# Shaping a minibinder for a radical SAM protein

The surface this binder covers, on a radical SAM protein from Eubacteriales, is a stretch of helices, loops and strand edges where hydrophobic side chains lie among charged ones. The binder has 64 residues and three helices. All structures and shifts in binding described here come from computation, not experiment.

Target sequence: MPRALFEKLGNARFISHLDLMRLFQRAFKRAGLPLTHTQGFNPRPSVSIALPLSLGAESRCELLDFDLEQPVSLDDIRDRLNDALIDGIRVREVYDGGAKIKNLALLQSRLILEYDAGVPEGGEEAIRELFTREALILEKKNRNGVTQQNIIPMIRDLKMSRISEGELELSVLHCCQNPSLNPMQLGAAIGKYLPERTPDYIRVCREEIYTEEKTVFR

Starting binder: GEYSPEELREILQRMEERLEKLIRKLQKEYQGEDLNDYYNSEEASEVMEEFRELAEERLELEQQ

Predicted complex (target, then binder):
């Protein structure tokens, strides 16, 4: 089953996950790349995204699994899709023989914490200390209610730097599947434990996907 | 459609500013939540879908 590695950057961050799926279906049609359909009672076009991206987030490393009715060379698929996609969505590579989605384990994410009035005094140091603790307990909402979750074990590496008067950068390697940490939960932890250091906005970009063994996932 | 590529660029630019304000407001309101779960606000979904539609229209016109 072919897989596309694509990026979703800039103004494409305003496109929801559901609308992105429809956008790809239209792009395959415009590109002359007819999709097969799933079997079963309600067949759907054979196209899926492994890790739905949050609205407003960017990514360099989205994965799209798809299946075509006719064989087409992998480079031709990439080129035709790129001619049929709007600015901010670009297929980097199309390949066969991708790893099983169950082996997705970690994301490298880049967060920019924005402070309209500038980073508060001592804020960088306080936030750095916060994420060195053994436990940070947050509530996680799911279909069956609310659970308590320690996010620290799900953070495998974290680096922080100040990149301007009003911006802190967090580079975080974190769990993304069984268990899963949404990088916005780092913001929630700051809001809960350091309310005076709550950023006004958090920009998120996925940079790379890894297996549990920290090899690049494809 | 009824717009030139340059008119679409200008319309899209104004929509981008509106969408930026909207997403920042949603993130503040739903701290720590996945915004995909809250996309269903009537105004937000309409503006975002219109943005995507106009961006696709501009793409098609630039390829003529």
């Amino acid at each position: 089953m072919p897989r596309a590695l694509f990026e979703k950057l800039g103004n494409a961050r305003f496109i929801s996950h559901l609308d992105l799926m429809r956008l790809f279906q239209r792009a395959f049609k415009r590109a002359g790349l007819p999709l097969t359909h799933t079997q079963g009672f309600n067949p759907r076009p054979s196209v899926s995204i492994a890790l739905p991206l949050s609205l407003g987030a960017e990514s360099r490393c989205e994965l799209l699994d798809f299946d075509l009715e006719q064989p087409v060379s992998l480079d031709d698929i990439r080129d035709r899709l790129n001619d049929a996609l709007i600015d901010g969505i670009r297929v980097r590579e199309v390949y066969d023989g991708g790893a099983k989605i169950k082996n997705l384990a970690l994301l490298q994410s880049r967060l920019i914490l924005e402070y309209d009035a500038g980073v508060p005094e001592g804020g960088e140091e306080a936030i750095r200390e916060l994420f060195t603790r053994e436990a940070l307990i947050l509530e996680k909402k799911n279909r069956n209610g609310v659970t308590q979750q320690n996010i620290i074990p799900m953070i495998r590496d974290l680096k922080m730097s100040r990149i301007s008067e009003g911006e802190l950068e967090l580079s975080v390697l974190h769990c993304c599947q069984n268990p899963s940490l949404n990088p916005m939960q780092l913001g929630a932890a700051i809001g809960k434990y350091l309310p005076e250091r709550t950023p006004d906005y958090i920009r998120v970009c996925r940079e790379e996907i890894y297996t549990e063994e920290k090899t690049v996932f494809r | 459609g009824e717009y030139s590529p340059e008119e679409l660029r200008e319309i899209l630019q104004r929509m981008e500013e509106r969408l930026e304000k909207l997403i920042r407001k949603l993130q503040k309101e739903y701290q720590g939540e996945d915004l995909n779960d809250y996309y269903n606000s009537e105004e937000a979904s309409e503006v975002m879908e219109e943005f995507r539609e106009l961006a696709e229209e501009r793409l098609e016109l630039e390829q003529q």

Each round alters the current lead, initially the starting binder, and is compared with it. Changes are always to the binder, and target residues are marked as such.

## Round 1

Problem: I23 in helix 1 rests against target F14, L55, G56 and Y201, Y39 touches target S16, and E42 has no steady partner. What follows from I to L at position 23, Y to F at 39 and E to P at 42?

Solution: Predicted binding is about the same, so the starting binder stays. L23 lets go of target L55 while F39 picks it up, perhaps an even trade.

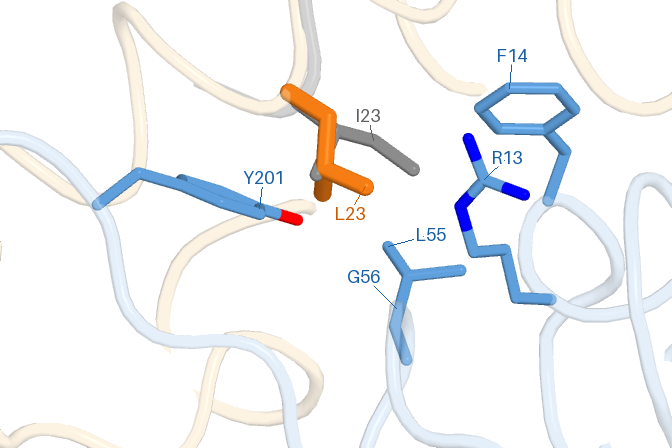
I to L at position 23 near target F14, L55 and Y201, with the old side chain gray, the new one orange and target residues blue. Only one of the repeated predictions is pictured each time, with dashes for its possible hydrogen bonds; a bond that most other predictions lack is treated as absent in the text.

## Round 2

Problem: What if I to L at position 23 comes with R to K at 14 and E to L at 62, where neither old residue steadily touches the target?

Solution: This design is predicted to bind more tightly and becomes the current lead. L23 lies against target F14 and G56, while K14 and L62 find no steady partner. The contacts do not explain the gain.

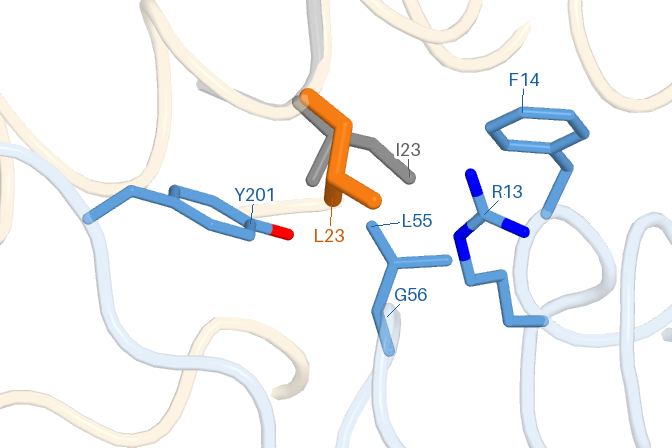
I to L at position 23 beside target F14 and G56.

## Round 3

Problem: L23 touches target F14 and G56, loop residue D34 hydrogen-bonds to target S54, and E60 pairs with target R30. How do L to A at position 23, D to H at 34 and E to K at 60 fare?

Solution: They are expected to reduce affinity sharply and are dropped. The binder shifts, A23 misses target G56, H34 turns to target K141, and K60 loses the salt bridge. Any of these could contribute.

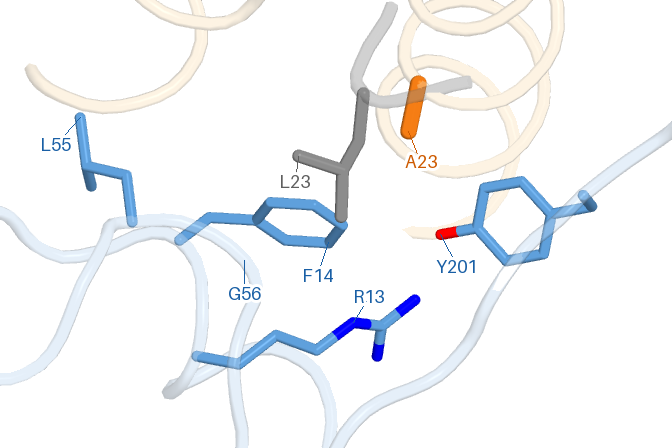
L to A at position 23 near target F14, G56 and Y201.

## Round 4

Problem: M48 in helix 3 nestles against target F14 and L55. What does M to I at position 48 do?

Solution: The variant is predicted to bind more weakly and is set aside. I48 touches only target L55. A shorter, branched side chain probably fits this hydrophobic patch less well than flexible methionine.

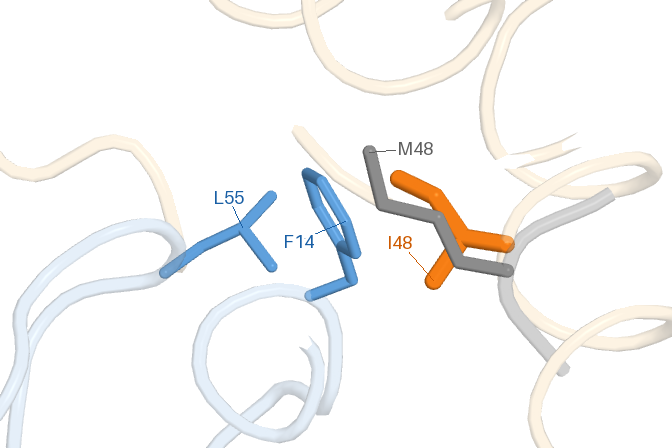
M to I at position 48 beside target F14 and L55.

## Round 5

Problem: E16 hydrogen-bonds to target N11, while E33 and E60 form salt bridges with target K141 and R30. What about E to R at position 16, E to F at 33 and E to Q at 60?

Solution: The design is predicted to bind much more weakly and is discarded. Its placement is too uncertain to read contacts from, though removing acids that face a basic surface is a plausible cause.

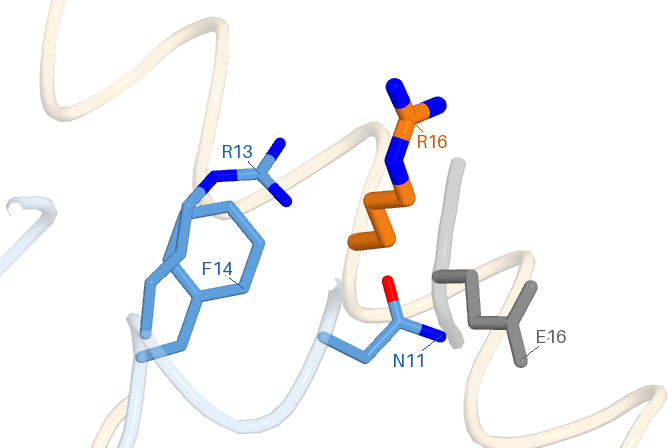
E to R at position 16 near target N11, R13 and F14.

## Round 6

Problem: Q31 and N40 sit in loops without steady partners, and Q63 hydrogen-bonds to the backbone of target D83. What comes of Q to P at position 31, N to E at 40 and Q to M at 63?

Solution: Together they are expected to enhance affinity, and all enter the current lead. M63 settles against target R30 and A84, P31 grazes target A188, and the neighboring G32 backbone bonds to target Q185. Added packing or a stiffer loop may help, but the effects cannot be separated.

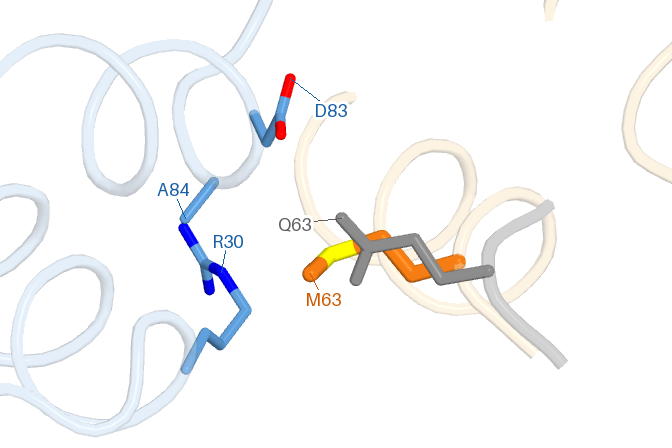
Q to M at position 63 near target R30, D83 and A84.

## Round 7

Problem: L59 in helix 3 lies on target A84, L85 and I86. What is the effect of L to Y at position 59?

Solution: It is predicted to bind more weakly, so leucine stays. Y59 reaches the backbone of target N82, but binder M63 loses target R30 and A84. The ring's bulk may disturb nearby packing.

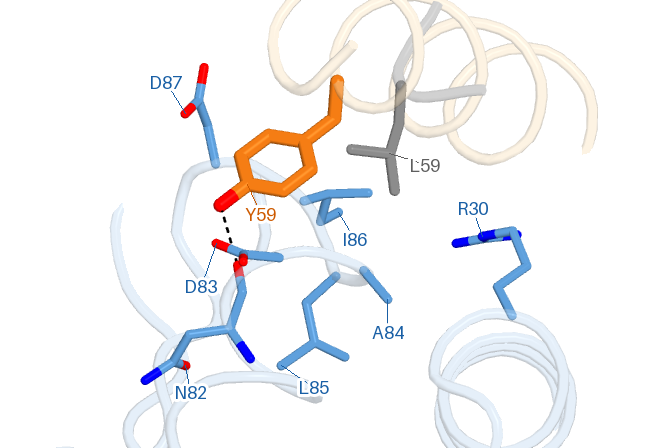
L to Y at position 59 along target N82 to D87.

## Round 8

Problem: E16 in helix 1 leans on target N11. How does E to I at position 16 turn out?

Solution: This change alone is expected to reduce affinity greatly and is not kept. I16 touches target N11 and F14, while binder L23 and Y39 lose contacts. The spot, near target R13, seems to prefer an acid to extra hydrophobic contact.

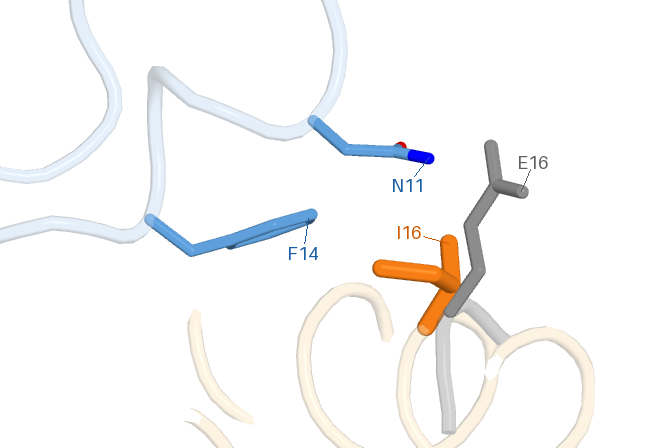
E to I at position 16 beside target N11 and F14.

## Round 9

Problem: Q27 touches target M184 and Y201 and bonds to the target I202 backbone, Y38 grazes target K141, and E60 pairs with target R30. What happens with Q to L at position 27, Y to R at 38 and E to K at 60?

Solution: The trio is predicted to bind more weakly and is dropped. L27 retains only target Y201, R38 still hardly engages, and K60 forfeits the salt bridge. The lost polar bonds are likely costs.

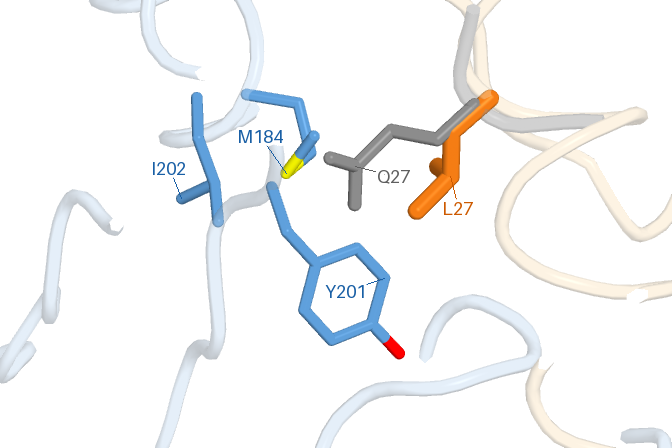
Q to L at position 27 near target M184, Y201 and I202.

## Round 10

Problem: L19 touches target F14, Q27 bonds to target I202, and Y39 bonds to target S16 and touches target L55. What of L to F at position 19, Q to R at 27 and Y to M at 39?

Solution: Expected affinity hardly moves, and the current lead stands. The binder shifts, but F19 and M39 preserve the packing. R27, unlike leucine, keeps the backbone hydrogen bond, which may explain why it is tolerated.

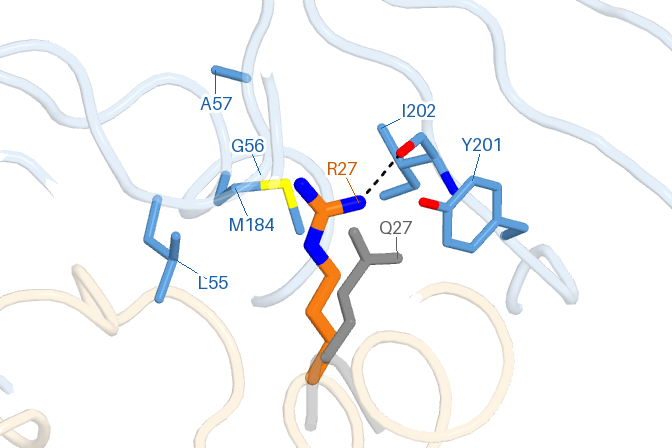
Q to R at position 27 near target M184, Y201 and I202.

## Round 11

Problem: Y39 contacts target S16 and L55, R52 pairs with target D19, and E56 pairs with target R26 and R30. Where do Y to S at position 39, R to V at 52 and E to W at 56 lead?

Solution: The result is predicted to bind far more weakly and is rejected. S39 has no steady partner, while V52 and W56 still touch target L23 but cannot form salt bridges. Both packing and charge pairing probably suffer.

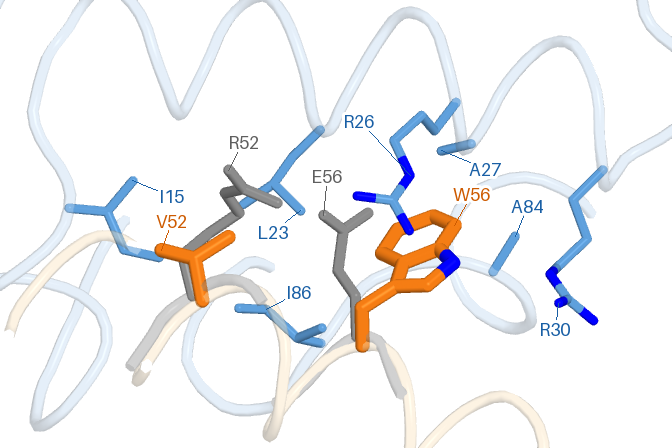
E to W at position 56 and R to V at 52 near target L23, R26 and R30.

## Round 12

Problem: E20 pairs with target R13, L35 rests on target L55, and R58 grazes target D87. How does the binder take E to R at position 20, L to I at 35 and R to Q at 58?

Solution: The set is expected to reduce affinity steeply and is not adopted. I35 keeps its partner and Q58 barely engages. R20 finds target E114 but puts positive charge beside target R13, a plausible penalty.

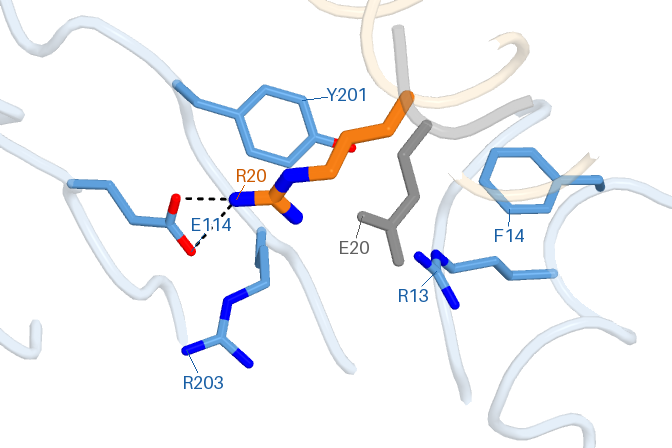
E to R at position 20 near target R13, E114 and Y201.

## Round 13

Problem: L23 touches target F14, G56 and Y201, N36 bonds to the backbone of target H17, L53 and L55, and E56 pairs with target R26 and R30. What results from L to K at position 23, N to G at 36 and E to G at 56?

Solution: Predicted binding stays roughly level, and the current lead remains. The binder shifts and both glycines give up their bonds. Long K23 preserves the packing and bonds to the target G56 backbone, possibly compensating.

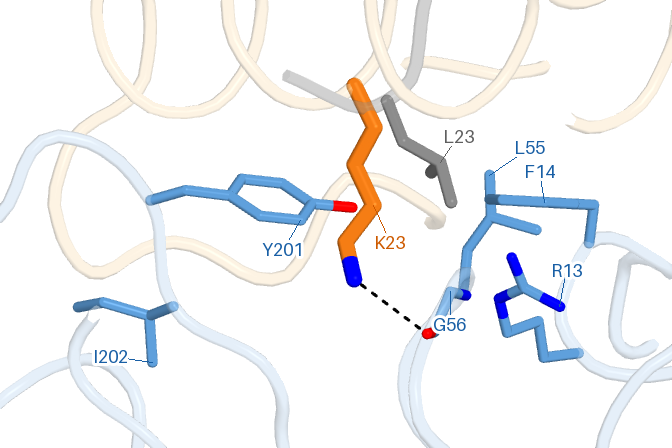
L to K at position 23 near target F14, G56 and Y201.

## Round 14

Problem: E46, early in helix 3, has no steady target contact. What does E to P at position 46 bring?

Solution: The design is predicted to bind more tightly and takes over as the current lead. P46 has no steady partner either, but binder E16 gains target F14, and Y39 moves its hydrogen bond from target S16 to D19. Proline may act indirectly by stiffening the start of the helix.

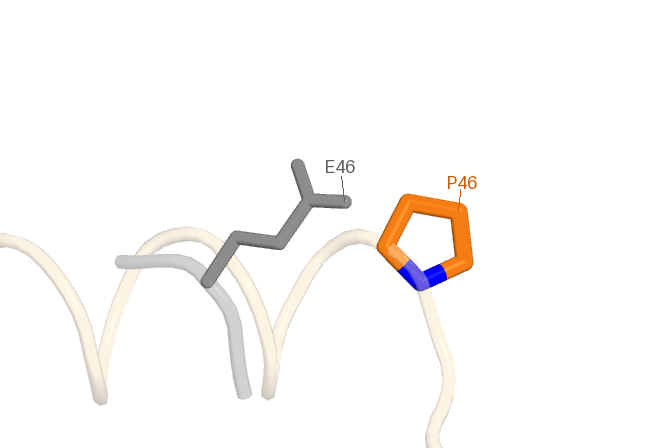
E to P at position 46, with the old binder laid onto the new pose and no target residue close enough to draw.

## Round 15

Problem: L23 touches target F14, G56 and Y201, D34 bonds to target S54, and R58 now bonds to the target N11 backbone. What about L to V at position 23, D to S at 34 and R to E at 58?

Solution: These are expected to reduce affinity substantially and are dropped. The binder shifts, S34 loses its bond, and E58 swings to target I86 and D87. V23, like alanine, misses target G56, suggesting that length matters here.

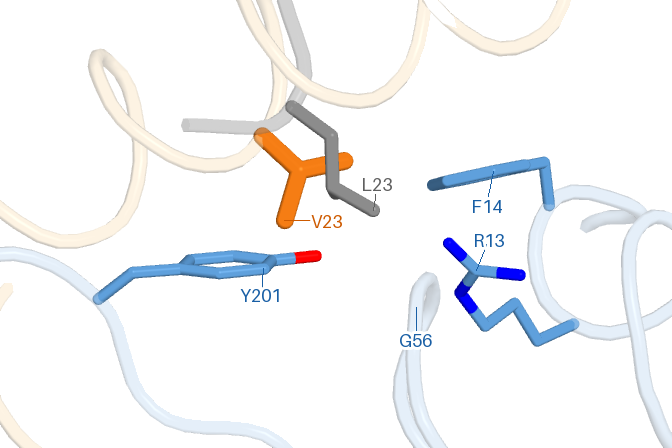
L to V at position 23 near target F14, G56 and Y201.

## Round 16

Problem: D34 bonds to target S54, L35 rests on target L55, and N36 bonds to the backbone of target H17 and L53. How do D to S at position 34, L to Y at 35 and N to K at 36 fare?

Solution: The variant is predicted to bind more weakly and is set aside. Y35 holds its contact, but S34 and K36 lose their hydrogen bonds. Since an earlier design tolerated glycine at 36, lost bonds there may not be the whole cause.

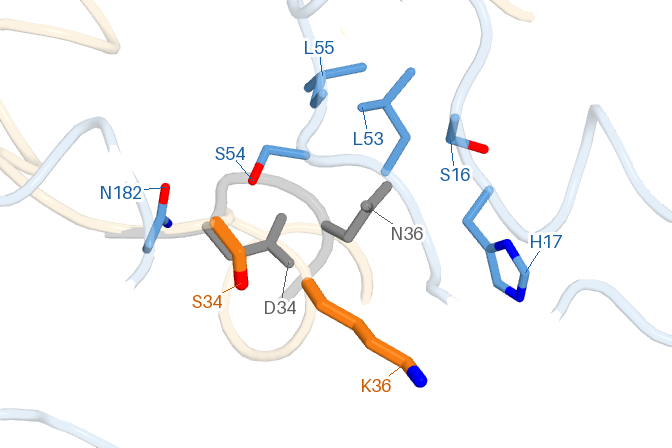
N to K at position 36 and D to S at 34 near target H17, L53 and S54.

## Round 17

Problem: K28 grazes target D200, N36 bonds to the target backbone, and M63 lies on target L23, R26 and R30. What follows from K to Q at position 28, N to D at 36 and M to L at 63?

Solution: Little change in affinity is expected, so the current lead holds. Q28 stays marginal, D36 bonds to the backbone of target H17 and L55, and L63 still touches target R26. Similar side chains seem to do similar jobs.

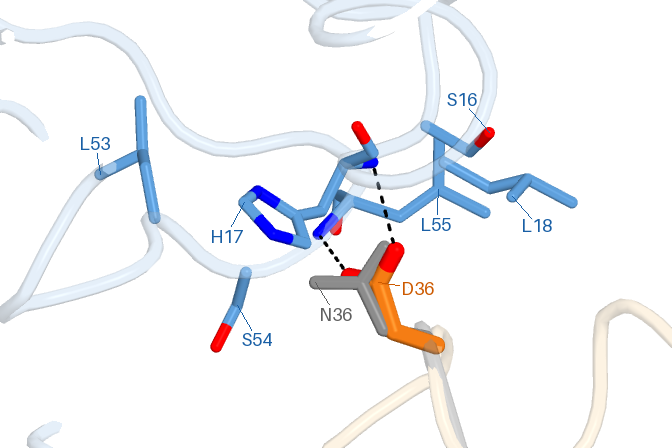
N to D at position 36 near target H17, L53 and L55.

## Round 18

Problem: R24 pairs with target E114 and leans on target Y201. What does R to K at position 24 do?

Solution: It is predicted to bind about equally well, and arginine stays. K24 keeps target Y201 without the salt bridge, suggesting that this pairing adds little.

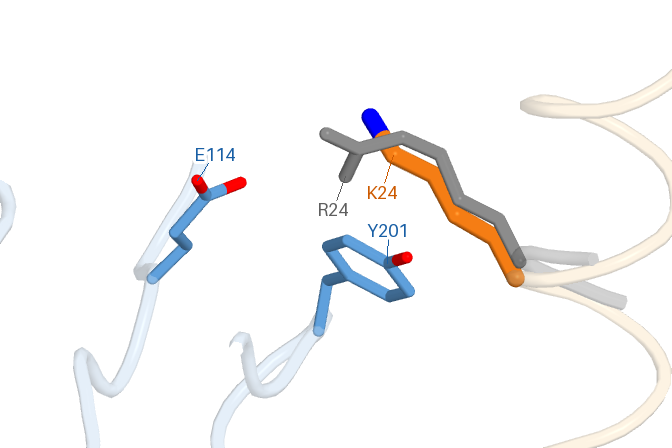
R to K at position 24 beside target E114 and Y201.

## The resulting design

The best design combines the changes from rounds 2, 6 and 14. It has a confidently modelled interface and is predicted to bind much more tightly than the starting binder.

Final binder: GEYSPEELREILQKMEERLEKLLRKLQKEYPGEDLNDYYESEEASPVMEEFRELAEERLELLMQ

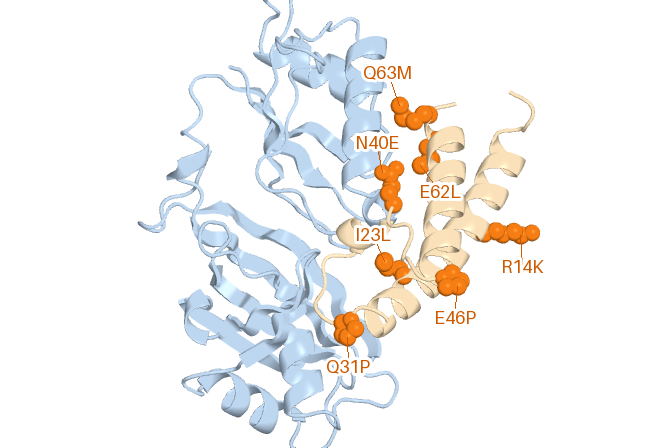
The whole final complex, with the target pale blue, the binder pale orange and side chains that differ from the start as orange spheres.

## What this target wants

The predictions favor covering target F14, L55 and Y201 with binder residues 19, 23, 35, 39 and 51. Leucine or a similarly long side chain suits 23, and a large one suits 39. Around this patch they favor acids at 16 and 20, a backbone hydrogen-bond donor at 27, aspartate at 34, asparagine or aspartate at 36, glutamate at 60, and methionine or leucine at 63. Proline at 46 helps without steadily touching the target.

The clearest things to avoid, each tested alone, are isoleucine at 16 or 48 and tyrosine at 59. Grouped changes also argue, less firmly, against short side chains at 23 and 39 and positive charge at 16, 20 or 60.